# Fitting a helical minibinder to an FHA domain

How does a small helical protein grip a surface where hydrophobic side chains, charged groups and exposed backbone lie side by side? Covering the greasy patches releases water, but each polar group buried along the way needs a new partner. That is the problem posed by our target, an FHA domain-containing protein from Actinomycetota.

Here is the target sequence, which may be one domain of the protein: MSSSDDEQVPPSELTGHIPLIDADTEEMSASDISAVENLPPGSAMLLVQRGPDAGARFLLDTDAVTVGRHPASDIFLDDISVSRRHATFSRNATGYVVSDLGSLNGTYVNRDRIDGDIVLTGGDEVQIGKYRLIYFSGRA

And here is the starting binder, 64 residues long: MSEEFNKEAKEIIKELLKRYGEEEAWILFHRLAKAAGVSQERGYNFQRPLKELFKKAVKEVEEQ

Predicted starting complex, target first:
Amino acid sequence: MSSSDDEQVPPSELTGHIPLIDADTEEMSASDISAVENLPPGSAMLLVQRGPDAGARFLLDTDAVTVGRHPASDIFLDDISVSRRHATFSRNATGYVVSDLGSLNGTYVNRDRIDGDIVLTGGDEVQIGKYRLIYFSGRA
Amino acid sequence: MSEEFNKEAKEIIKELLKRYGEEEAWILFHRLAKAAGVSQERGYNFQRPLKELFKKAVKEVEEQ
């Protein structure tokens, strides 16, 4: 019986292979692709690739979207690995910026722990606790 | 969601609010709805309609 707390995962940087397409990553469905293509200008989407609620989509369509285990969060992630007030997504003229709100486990963009505000671009991976999310933006 | 579902769900939320704090009531309601399959859609923010219904129930209890 395999362990559920495997600390070793394949490296994300592999020579001669597509590193973001492995057995751990859920592929986008045709409906996911359509949802991204139909995003209104100024809106964005987070797709849960891995973790609780894998396959879920969260629309980013307001100037500030809070994420956390606190019931008042705009995106409520009911998992112990997520801090009550974990992260916020803030909209500016060019798209969304993610910020960590002092979370216990940190917020990661493309596997780097963030220390300040990080401007997101389409395809960026955001990790919040066990949730691995992929960011997509609407066209300007 | 149907008007009948919304009416019955608000009554459940109000009963939860009598026994638990607002935060705990939301957590329990959200977990129940998820377990019952209410949130089976892969559409945007299935939480939004549930949270709006919960807020209406809280407001109704506060107005008593």

Every structure and effect we discuss comes from a prediction model, with no binding measured. A script chooses the replacements, always in the binder, and each variant is compared with the best design so far, which we call the reference.

## The binder's loop and its flanking helices

We begin with glutamate 23 to tryptophan, glycine 43 to aspartate, asparagine 45 to glutamate and arginine 48 to methionine. Glu23, in helix 2, rests on target Pro71. In the loop, Gly43 grazes target Arg57, while Asn45 hydrogen bonds to the backbone of that strand. Arg48, in helix 4, holds target Leu59 and Asp61. Predicted affinity decreases, and the model cannot place the binder reliably. Removing a cation and adding acids near an acidic surface may be the trouble.

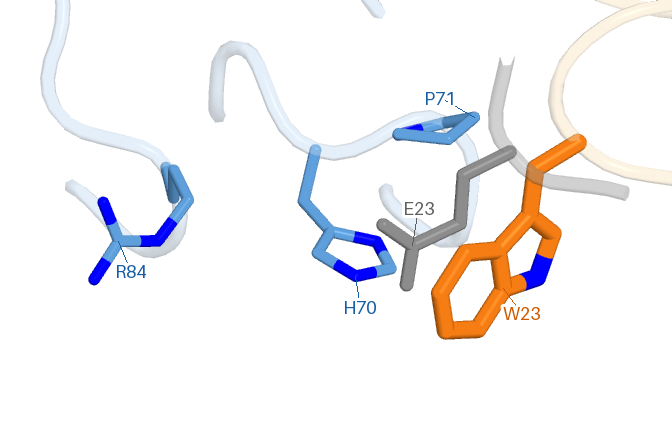
Glutamate 23 to tryptophan, with the old side chain gray, the new one orange, and target His70, Pro71 and Arg84 blue. Throughout, dashed lines are the polar contacts of just the one model drawn; the text counts only contacts that most of the models share.

Next come glutamate 23 to arginine, beside target Pro71, and tyrosine 44 to lysine. The loop tyrosine lies across target Met45, Arg57 and Leu59. The calculation disfavors the pair and yields no dependable complex. Lysine is plausibly a poor cover for this largely hydrophobic patch, though either replacement could be responsible.

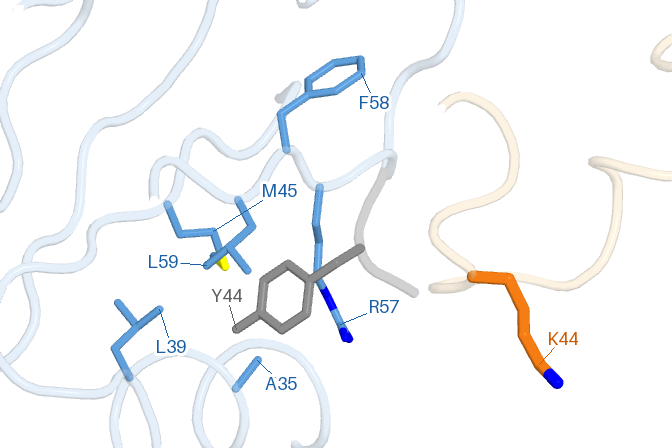
Tyrosine 44 to lysine, laid onto the reference pose, near target Met45, Arg57 and Leu59.

Now take lysine 34 to valine, in helix 2, where the lysine forms a salt bridge with target Asp53. Predicted affinity increases, and this becomes the reference. Valine hardly reaches the aspartate, but binder Gln40 gains a hydrogen bond to the backbone of target Ala54, and Tyr44 settles against target Ala35 and Leu39. Binder Asn45 loses some of its strand contacts. An exposed salt bridge may be worth less than this adjusted fit.

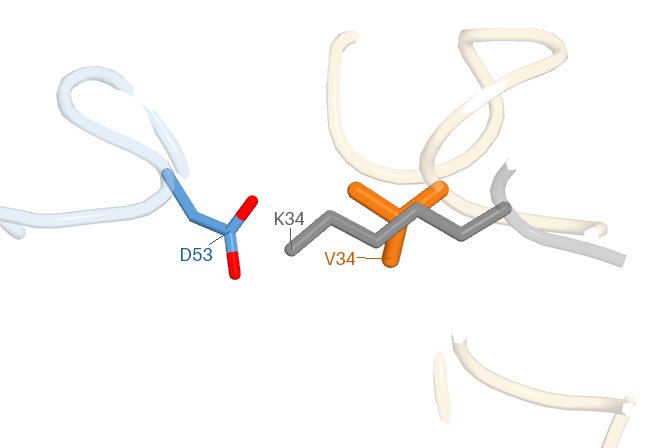
Lysine 34 to valine, beside target Asp53.

We then combine tryptophan 26 to phenylalanine, arginine 42 to serine, glutamine 47 to isoleucine and arginine 48 to glycine. Trp26 covers target Pro71 and Phe76, and Arg42 makes only glancing contact. Gln47 touches target Phe58 and Phe76, bonding to the latter's backbone, while Arg48 pairs with target Asp61. The set is computed to be strongly unfavorable, leaving the pose uncertain. One likely cost is that neither isoleucine nor glycine can supply the side-chain bonds helix 4 was making.

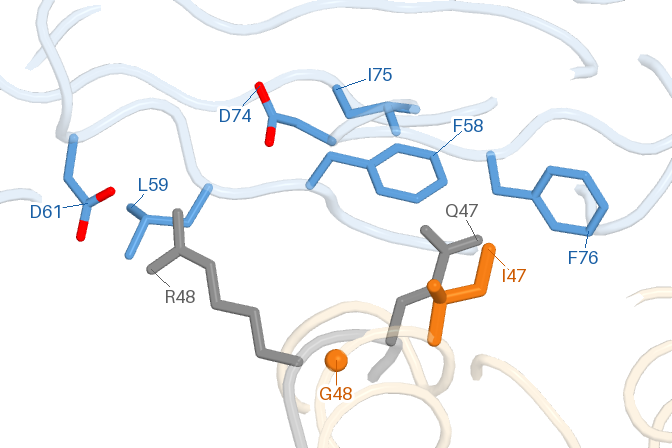
Glutamine 47 to isoleucine and arginine 48 to glycine, near target Phe58, Asp61 and Phe76.

What about glutamate 11 to lysine with phenylalanine 46 to tryptophan? Glu11, in helix 1, has no lasting target contact, and Phe46, in helix 4, sits on target Ala56 and Phe58. The calculation favors this variant, so both replacements stay. Trp46 keeps that packing and adds a hydrogen bond to the backbone of target Arg57, while binder Ser39 and Gln40 gain bonds to target Asp53. The indole NH, a donor that phenylalanine lacks, is an attractive explanation, although it is not tested alone.

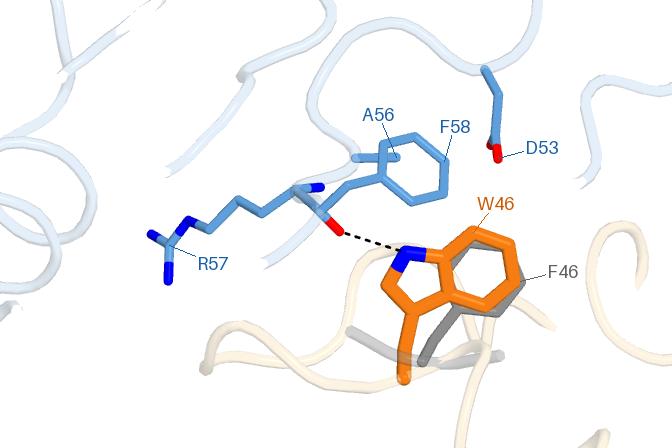
Phenylalanine 46 to tryptophan, with target Ala56, Arg57 and Phe58.

## Around target Asp53 and Met45

Our next variant has tryptophan 26 to phenylalanine, over target Pro71 and Phe76, and glutamine 40 to arginine. That glutamine, in helix 3, bonds to target Asp53 and the Ala54 backbone. Predicted affinity decreases. Phe26 keeps both packing partners and Arg40 makes a salt bridge with the aspartate, but Tyr44 loses its bonds to the target backbone at Ala35 and Leu39. Perhaps accommodating the new side chains shifts the loop.

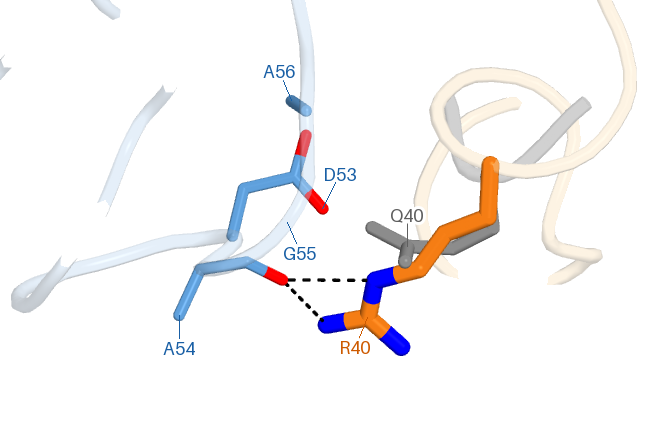
Glutamine 40 to arginine, beside target Asp53 and Ala54.

Consider glutamate 23 to arginine, arginine 31 to lysine, glutamine 40 to isoleucine and tyrosine 44 to arginine. Glu23 and Arg31 form salt bridges with target Arg84 and Asp78, respectively. Gln40 bonds to target Asp53, and Tyr44 covers the patch around target Met45. The calculation strongly disfavors the combination and finds no convincing placement. Charge repulsion, lost hydrogen bonds and a cation on a greasy surface could all contribute.

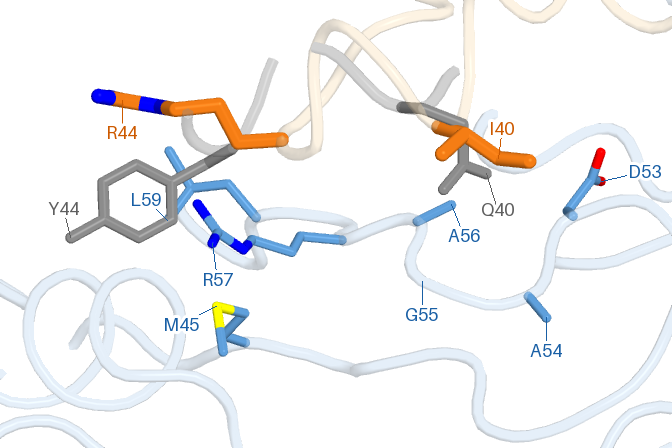
Tyrosine 44 to arginine and glutamine 40 to isoleucine, with target Met45, Asp53 and Leu59.

Now we pair glutamate 22 to lysine, off the interface, with glutamine 40 to lysine, facing target Asp53 and Ala54. This is computed to be unfavorable. Lys40 forms a salt bridge with the aspartate but drops the backbone bond, and Tyr44 again loses its bonds to target Ala35 and Leu39. Complementary charge seems a poor substitute for the amide's geometry.

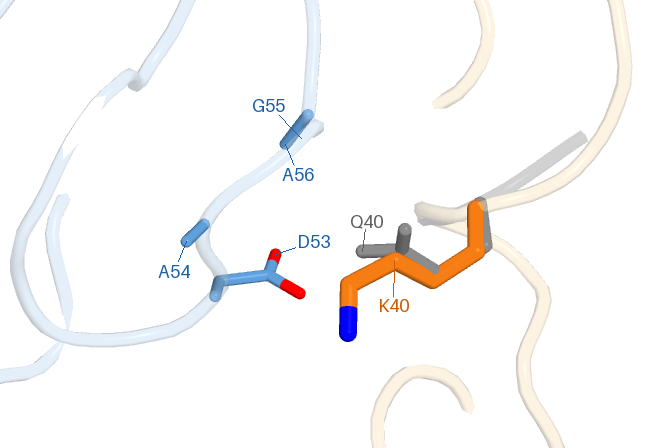
Glutamine 40 to lysine, beside target Asp53 and Ala54.

The following variant carries lysine 10 to isoleucine and arginine 19 to glutamate, both out of contact in helix 1, plus isoleucine 27 to valine and tyrosine 44 to isoleucine. Ile27 touches target Pro71 and Phe76, and Tyr44 spans target Ala35, Leu39, Met45 and Leu59. Predicted affinity increases, and all four enter the reference. Val27 retains only target Phe76. Ile44 lies against target Met45, Arg57 and Leu59, keeping the main-chain bond to Leu59. A compact hydrophobic residue apparently suffices here, but the contacts do not reveal the source of the gain.

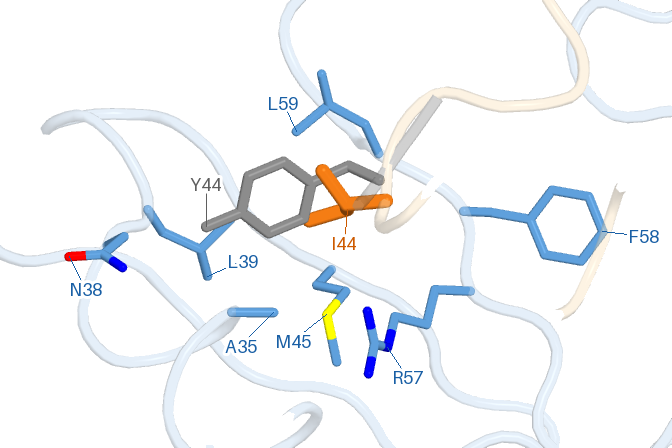
Tyrosine 44 to isoleucine, among target Ala35, Leu39, Met45, Arg57 and Leu59.

On this background we try glutamine 40 to arginine with glutamate 52 to lysine. Gln40 still bonds to target Asp53 and Ala54, while Glu52, in helix 4, has no regular target partner. Predicted affinity decreases sharply. Arg40 pairs with the aspartate but loses the backbone bond. That again suggests a preference for glutamine, though Lys52 may share the blame.

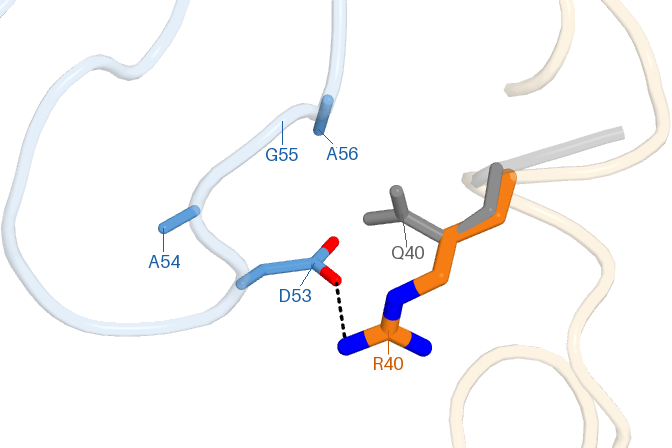
Glutamine 40 to arginine, with target Asp53 through Ala56.

Next are alanine 9 to serine, in helix 1, and arginine 42 to glycine, in helix 3. Neither old residue consistently touches the target in the reference. The pair is computed to be favorable and is carried forward. Neither new residue makes contact, and binder Lys51 loses a bond to target Pro71, so the contacts offer no explanation. Glycine might ease the turn into the loop.

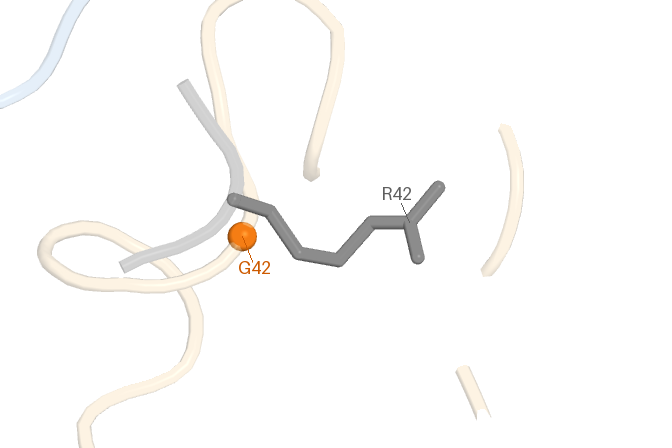
Arginine 42 to glycine, with no target residue close enough to draw.

Suppose we combine glutamine 40 to arginine with isoleucine 44 to tyrosine. The glutamine holds target Asp53 and Ala54, and the isoleucine covers target Met45 and Leu59. The calculation disfavors this heavily. Tyrosine spreads over more of the patch and bonds to the backbone of target Asn38, yet Arg40 has no stable contact. Broader packing in the loop may be unable to repay that loss.

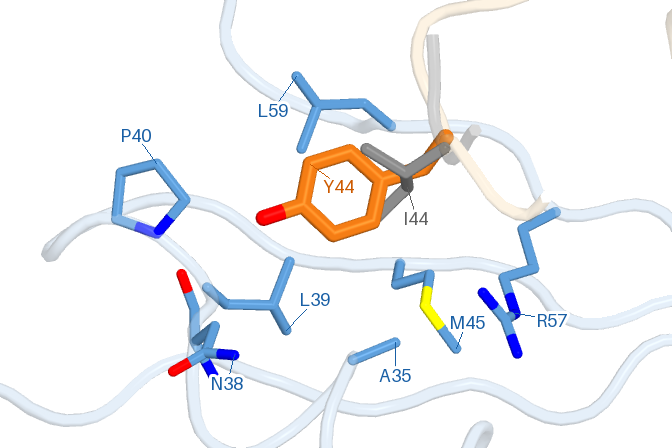
Isoleucine 44 to tyrosine, among target Asn38, Leu39, Met45 and Leu59.

## Helices 2 and 4 and their surroundings

We turn to glutamate 8 to lysine, in helix 1, and proline 49 to asparagine, in helix 4, neither with a persistent target contact. Predicted affinity increases, giving us a new reference. The new residues also stay clear of the target. However, binder Gln47 now packs against target Phe58 and Arg48 bonds to the backbone of target Leu59, while Glu23 loses its salt bridge to target Arg84. Removing proline may let helix 4 settle, though the charge reversal could also matter.

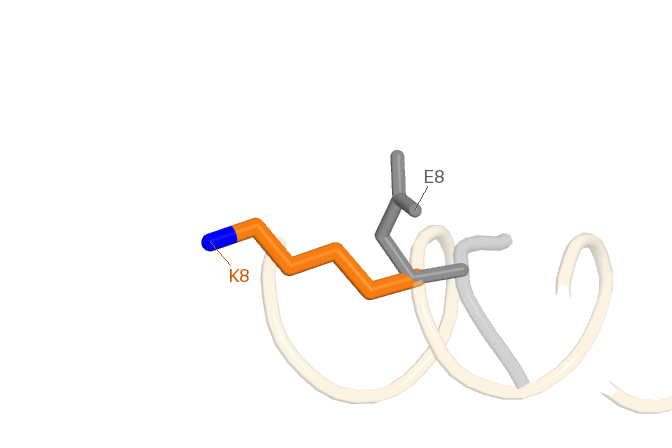
Glutamate 8 to lysine, with no target residue near enough to show.

Then come arginine 31 to alanine and glutamine 47 to asparagine. Arg31 pairs with target Asp78, and Gln47 reaches both target Phe58 and Phe76. This variant is computed to be strongly unfavorable. Ala31 loses the aspartate, and Asn47 keeps only target Phe58, although binder Trp26 gains a bond to target Pro71. Asparagine is probably too short to reach the target backbone, and the missing salt bridge may add to the cost.

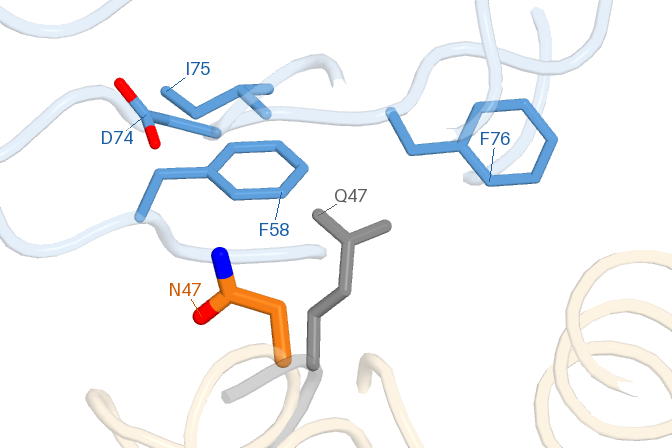
Glutamine 47 to asparagine, near target Phe58 and Phe76.

Take asparagine 45 to tryptophan with arginine 48 to tyrosine. Asn45 now only brushes target Leu59, whereas Arg48 lies against that leucine, bonds to its backbone and pairs with target Asp61. We see a large decrease in predicted affinity. Trp45 does rest on the leucine, but Tyr48 makes no lasting contact. The added packing seems insufficient to replace what arginine provides.

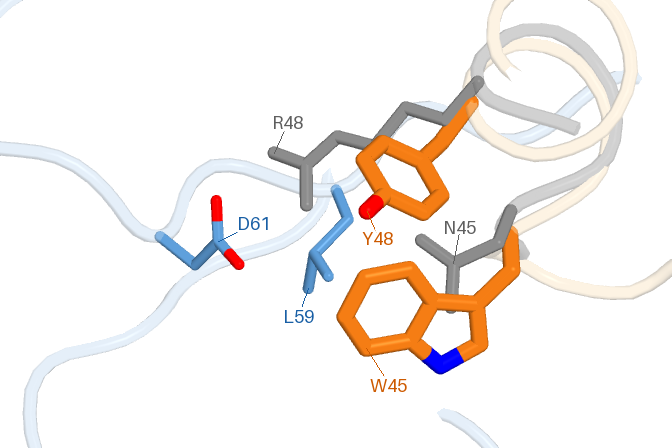
Asparagine 45 to tryptophan and arginine 48 to tyrosine, beside target Leu59 and Asp61.

Another variant brings tryptophan 26 to valine, histidine 30 to phenylalanine, arginine 48 to tryptophan and lysine 51 to histidine. Trp26 and His30 both touch target Phe76, Arg48 holds target Leu59 and Asp61, and Lys51 bonds to the target backbone at Ser73 and Asp74. The calculation strongly disfavors it, and no reliable pose emerges. Helices 2 and 4 may be losing their grip together.

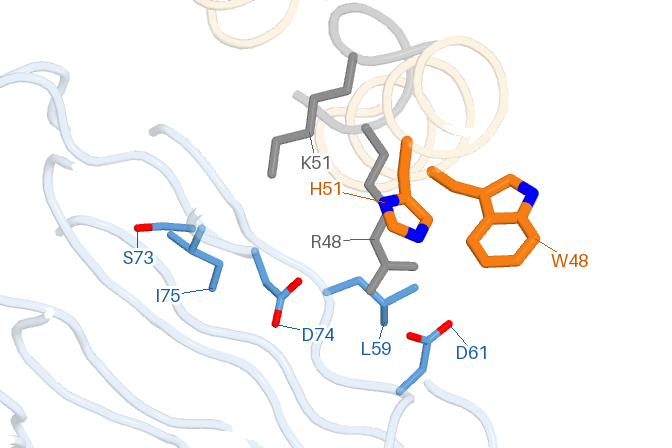
Arginine 48 to tryptophan and lysine 51 to histidine, laid onto the reference pose, near target Leu59, Asp61, Ser73 and Asp74.

What happens with arginine 31 to asparagine and arginine 48 to tyrosine? These arginines pair with target Asp78 and Asp61, respectively. Predicted affinity decreases. Asn31 manages a hydrogen bond to target Asp78, while Tyr48 again finds no partner. A neutral bond likely offers only partial compensation for the lost salt bridges.

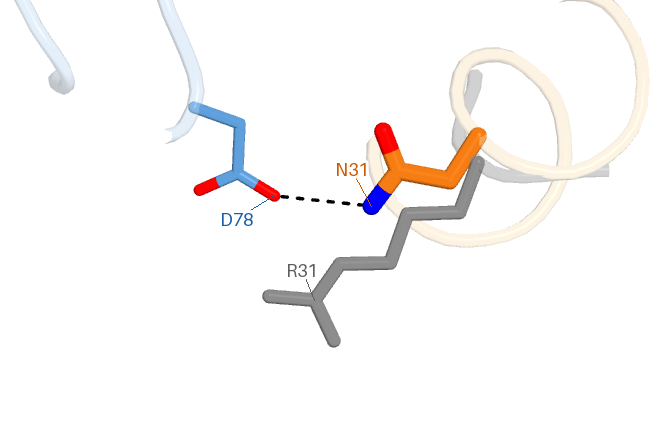
Arginine 31 to asparagine, beside target Asp78.

We move to glutamine 40 to valine, tryptophan 46 to aspartate, glutamine 47 to leucine and arginine 48 to isoleucine. These side chains bond to the target backbone at Ala54, Arg57, Phe76 and Leu59, respectively, and Trp46 also covers target Ala56 and Phe58. Predicted affinity decreases steeply, and the model settles on no trustworthy pose. The likely reasons are that aliphatic side chains cannot donate those hydrogen bonds and that aspartate puts a charge against a hydrophobic surface.

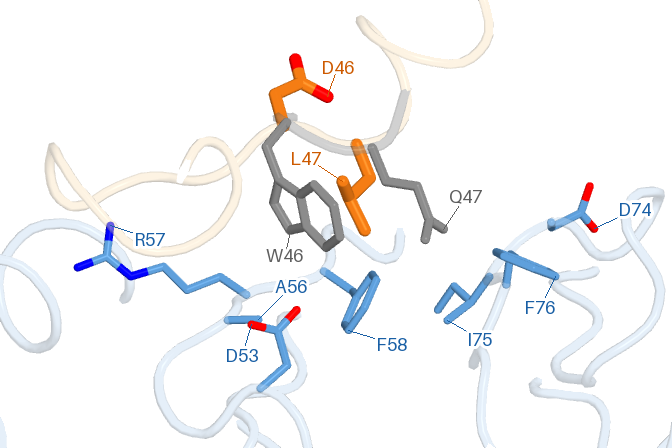
Glutamine 47 to leucine and tryptophan 46 to aspartate, near target Ala56, Arg57, Phe58 and Phe76.

Now consider tryptophan 26 to methionine and lysine 51 to serine. The tryptophan spans target Pro71 and Phe76, and the lysine reaches the target backbone at Ser73 and Asp74. The pair is computed to be unfavorable. Met26 keeps only the proline, and Ser51 loses contact. Binder Glu23 regains target Arg84, but Gln40 releases target Asp53. Both the broad ring and the long donor may matter, and this variant cannot separate them.

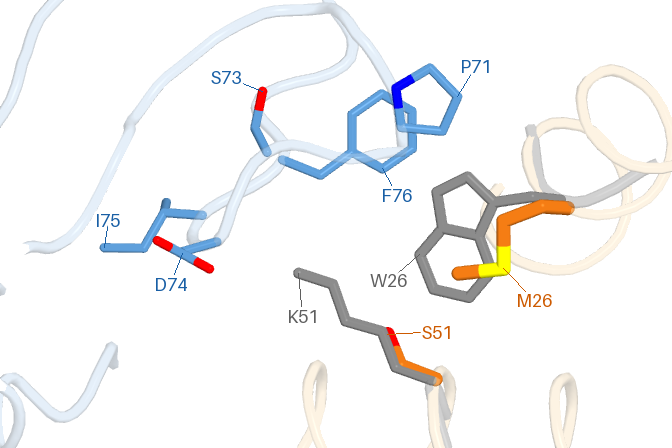
Tryptophan 26 to methionine and lysine 51 to serine, near target Pro71, Ser73, Asp74 and Phe76.

## The whole interface

The best design overall is the reference we reach with glutamate 8 to lysine and proline 49 to asparagine. Here is its sequence: MSEEFNKKSIKIIKELLKEYGEEEAWVLFHRLAVAAGVSQEGGINWQRNLKELFKKAVKEVEEQ

It also carries Ser9, Ile10, Lys11, Glu19, Val27, Val34, Gly42, Ile44 and Trp46 from earlier variants. The calculation favors it over the start by a wide margin and models its interface with confidence.

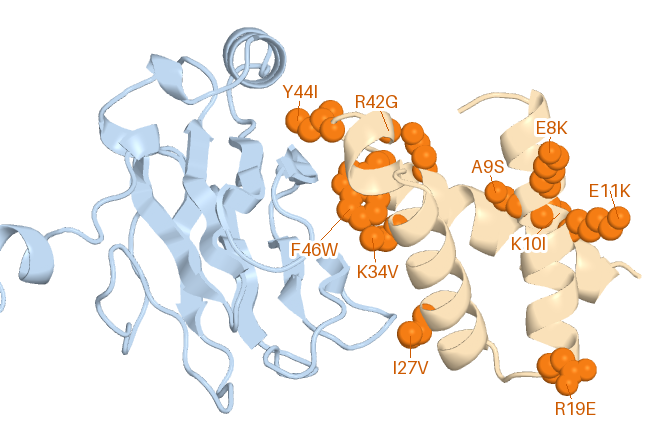
The final complex, with the target pale blue, the binder pale orange, and side chains that differ from the start as orange spheres.

So what does this target want? Most replacements come in groups, so our answers for single positions are inferences. Over the hydrophobic patches, the predictions favor a broad aromatic at binder position 26, joined by Val27 and His30 around target Phe76, and a compact hydrophobic residue at 44 against target Met45 and Leu59. At 46 they favor tryptophan, which both covers target Phe58 and bonds to the strand's backbone.

Around those patches, the predictions favor hydrogen-bond donors of suitable length. Glutamine at 40 serves target Asp53 and Ala54, glutamine at 47 reaches the backbone of target Phe76, and lysine at 51 reaches that of target Ser73 and Asp74. Arginines at 31 and 48 pair with target Asp78 and Asp61.

The predictions disfavor variants that put a cation at 40 or 44, shorten glutamine 47, or exchange the polar anchors of helix 4 for aliphatic or aromatic side chains. What they favor is a binder that covers the greasy surface while giving the neighboring backbone and aspartates their polar partners.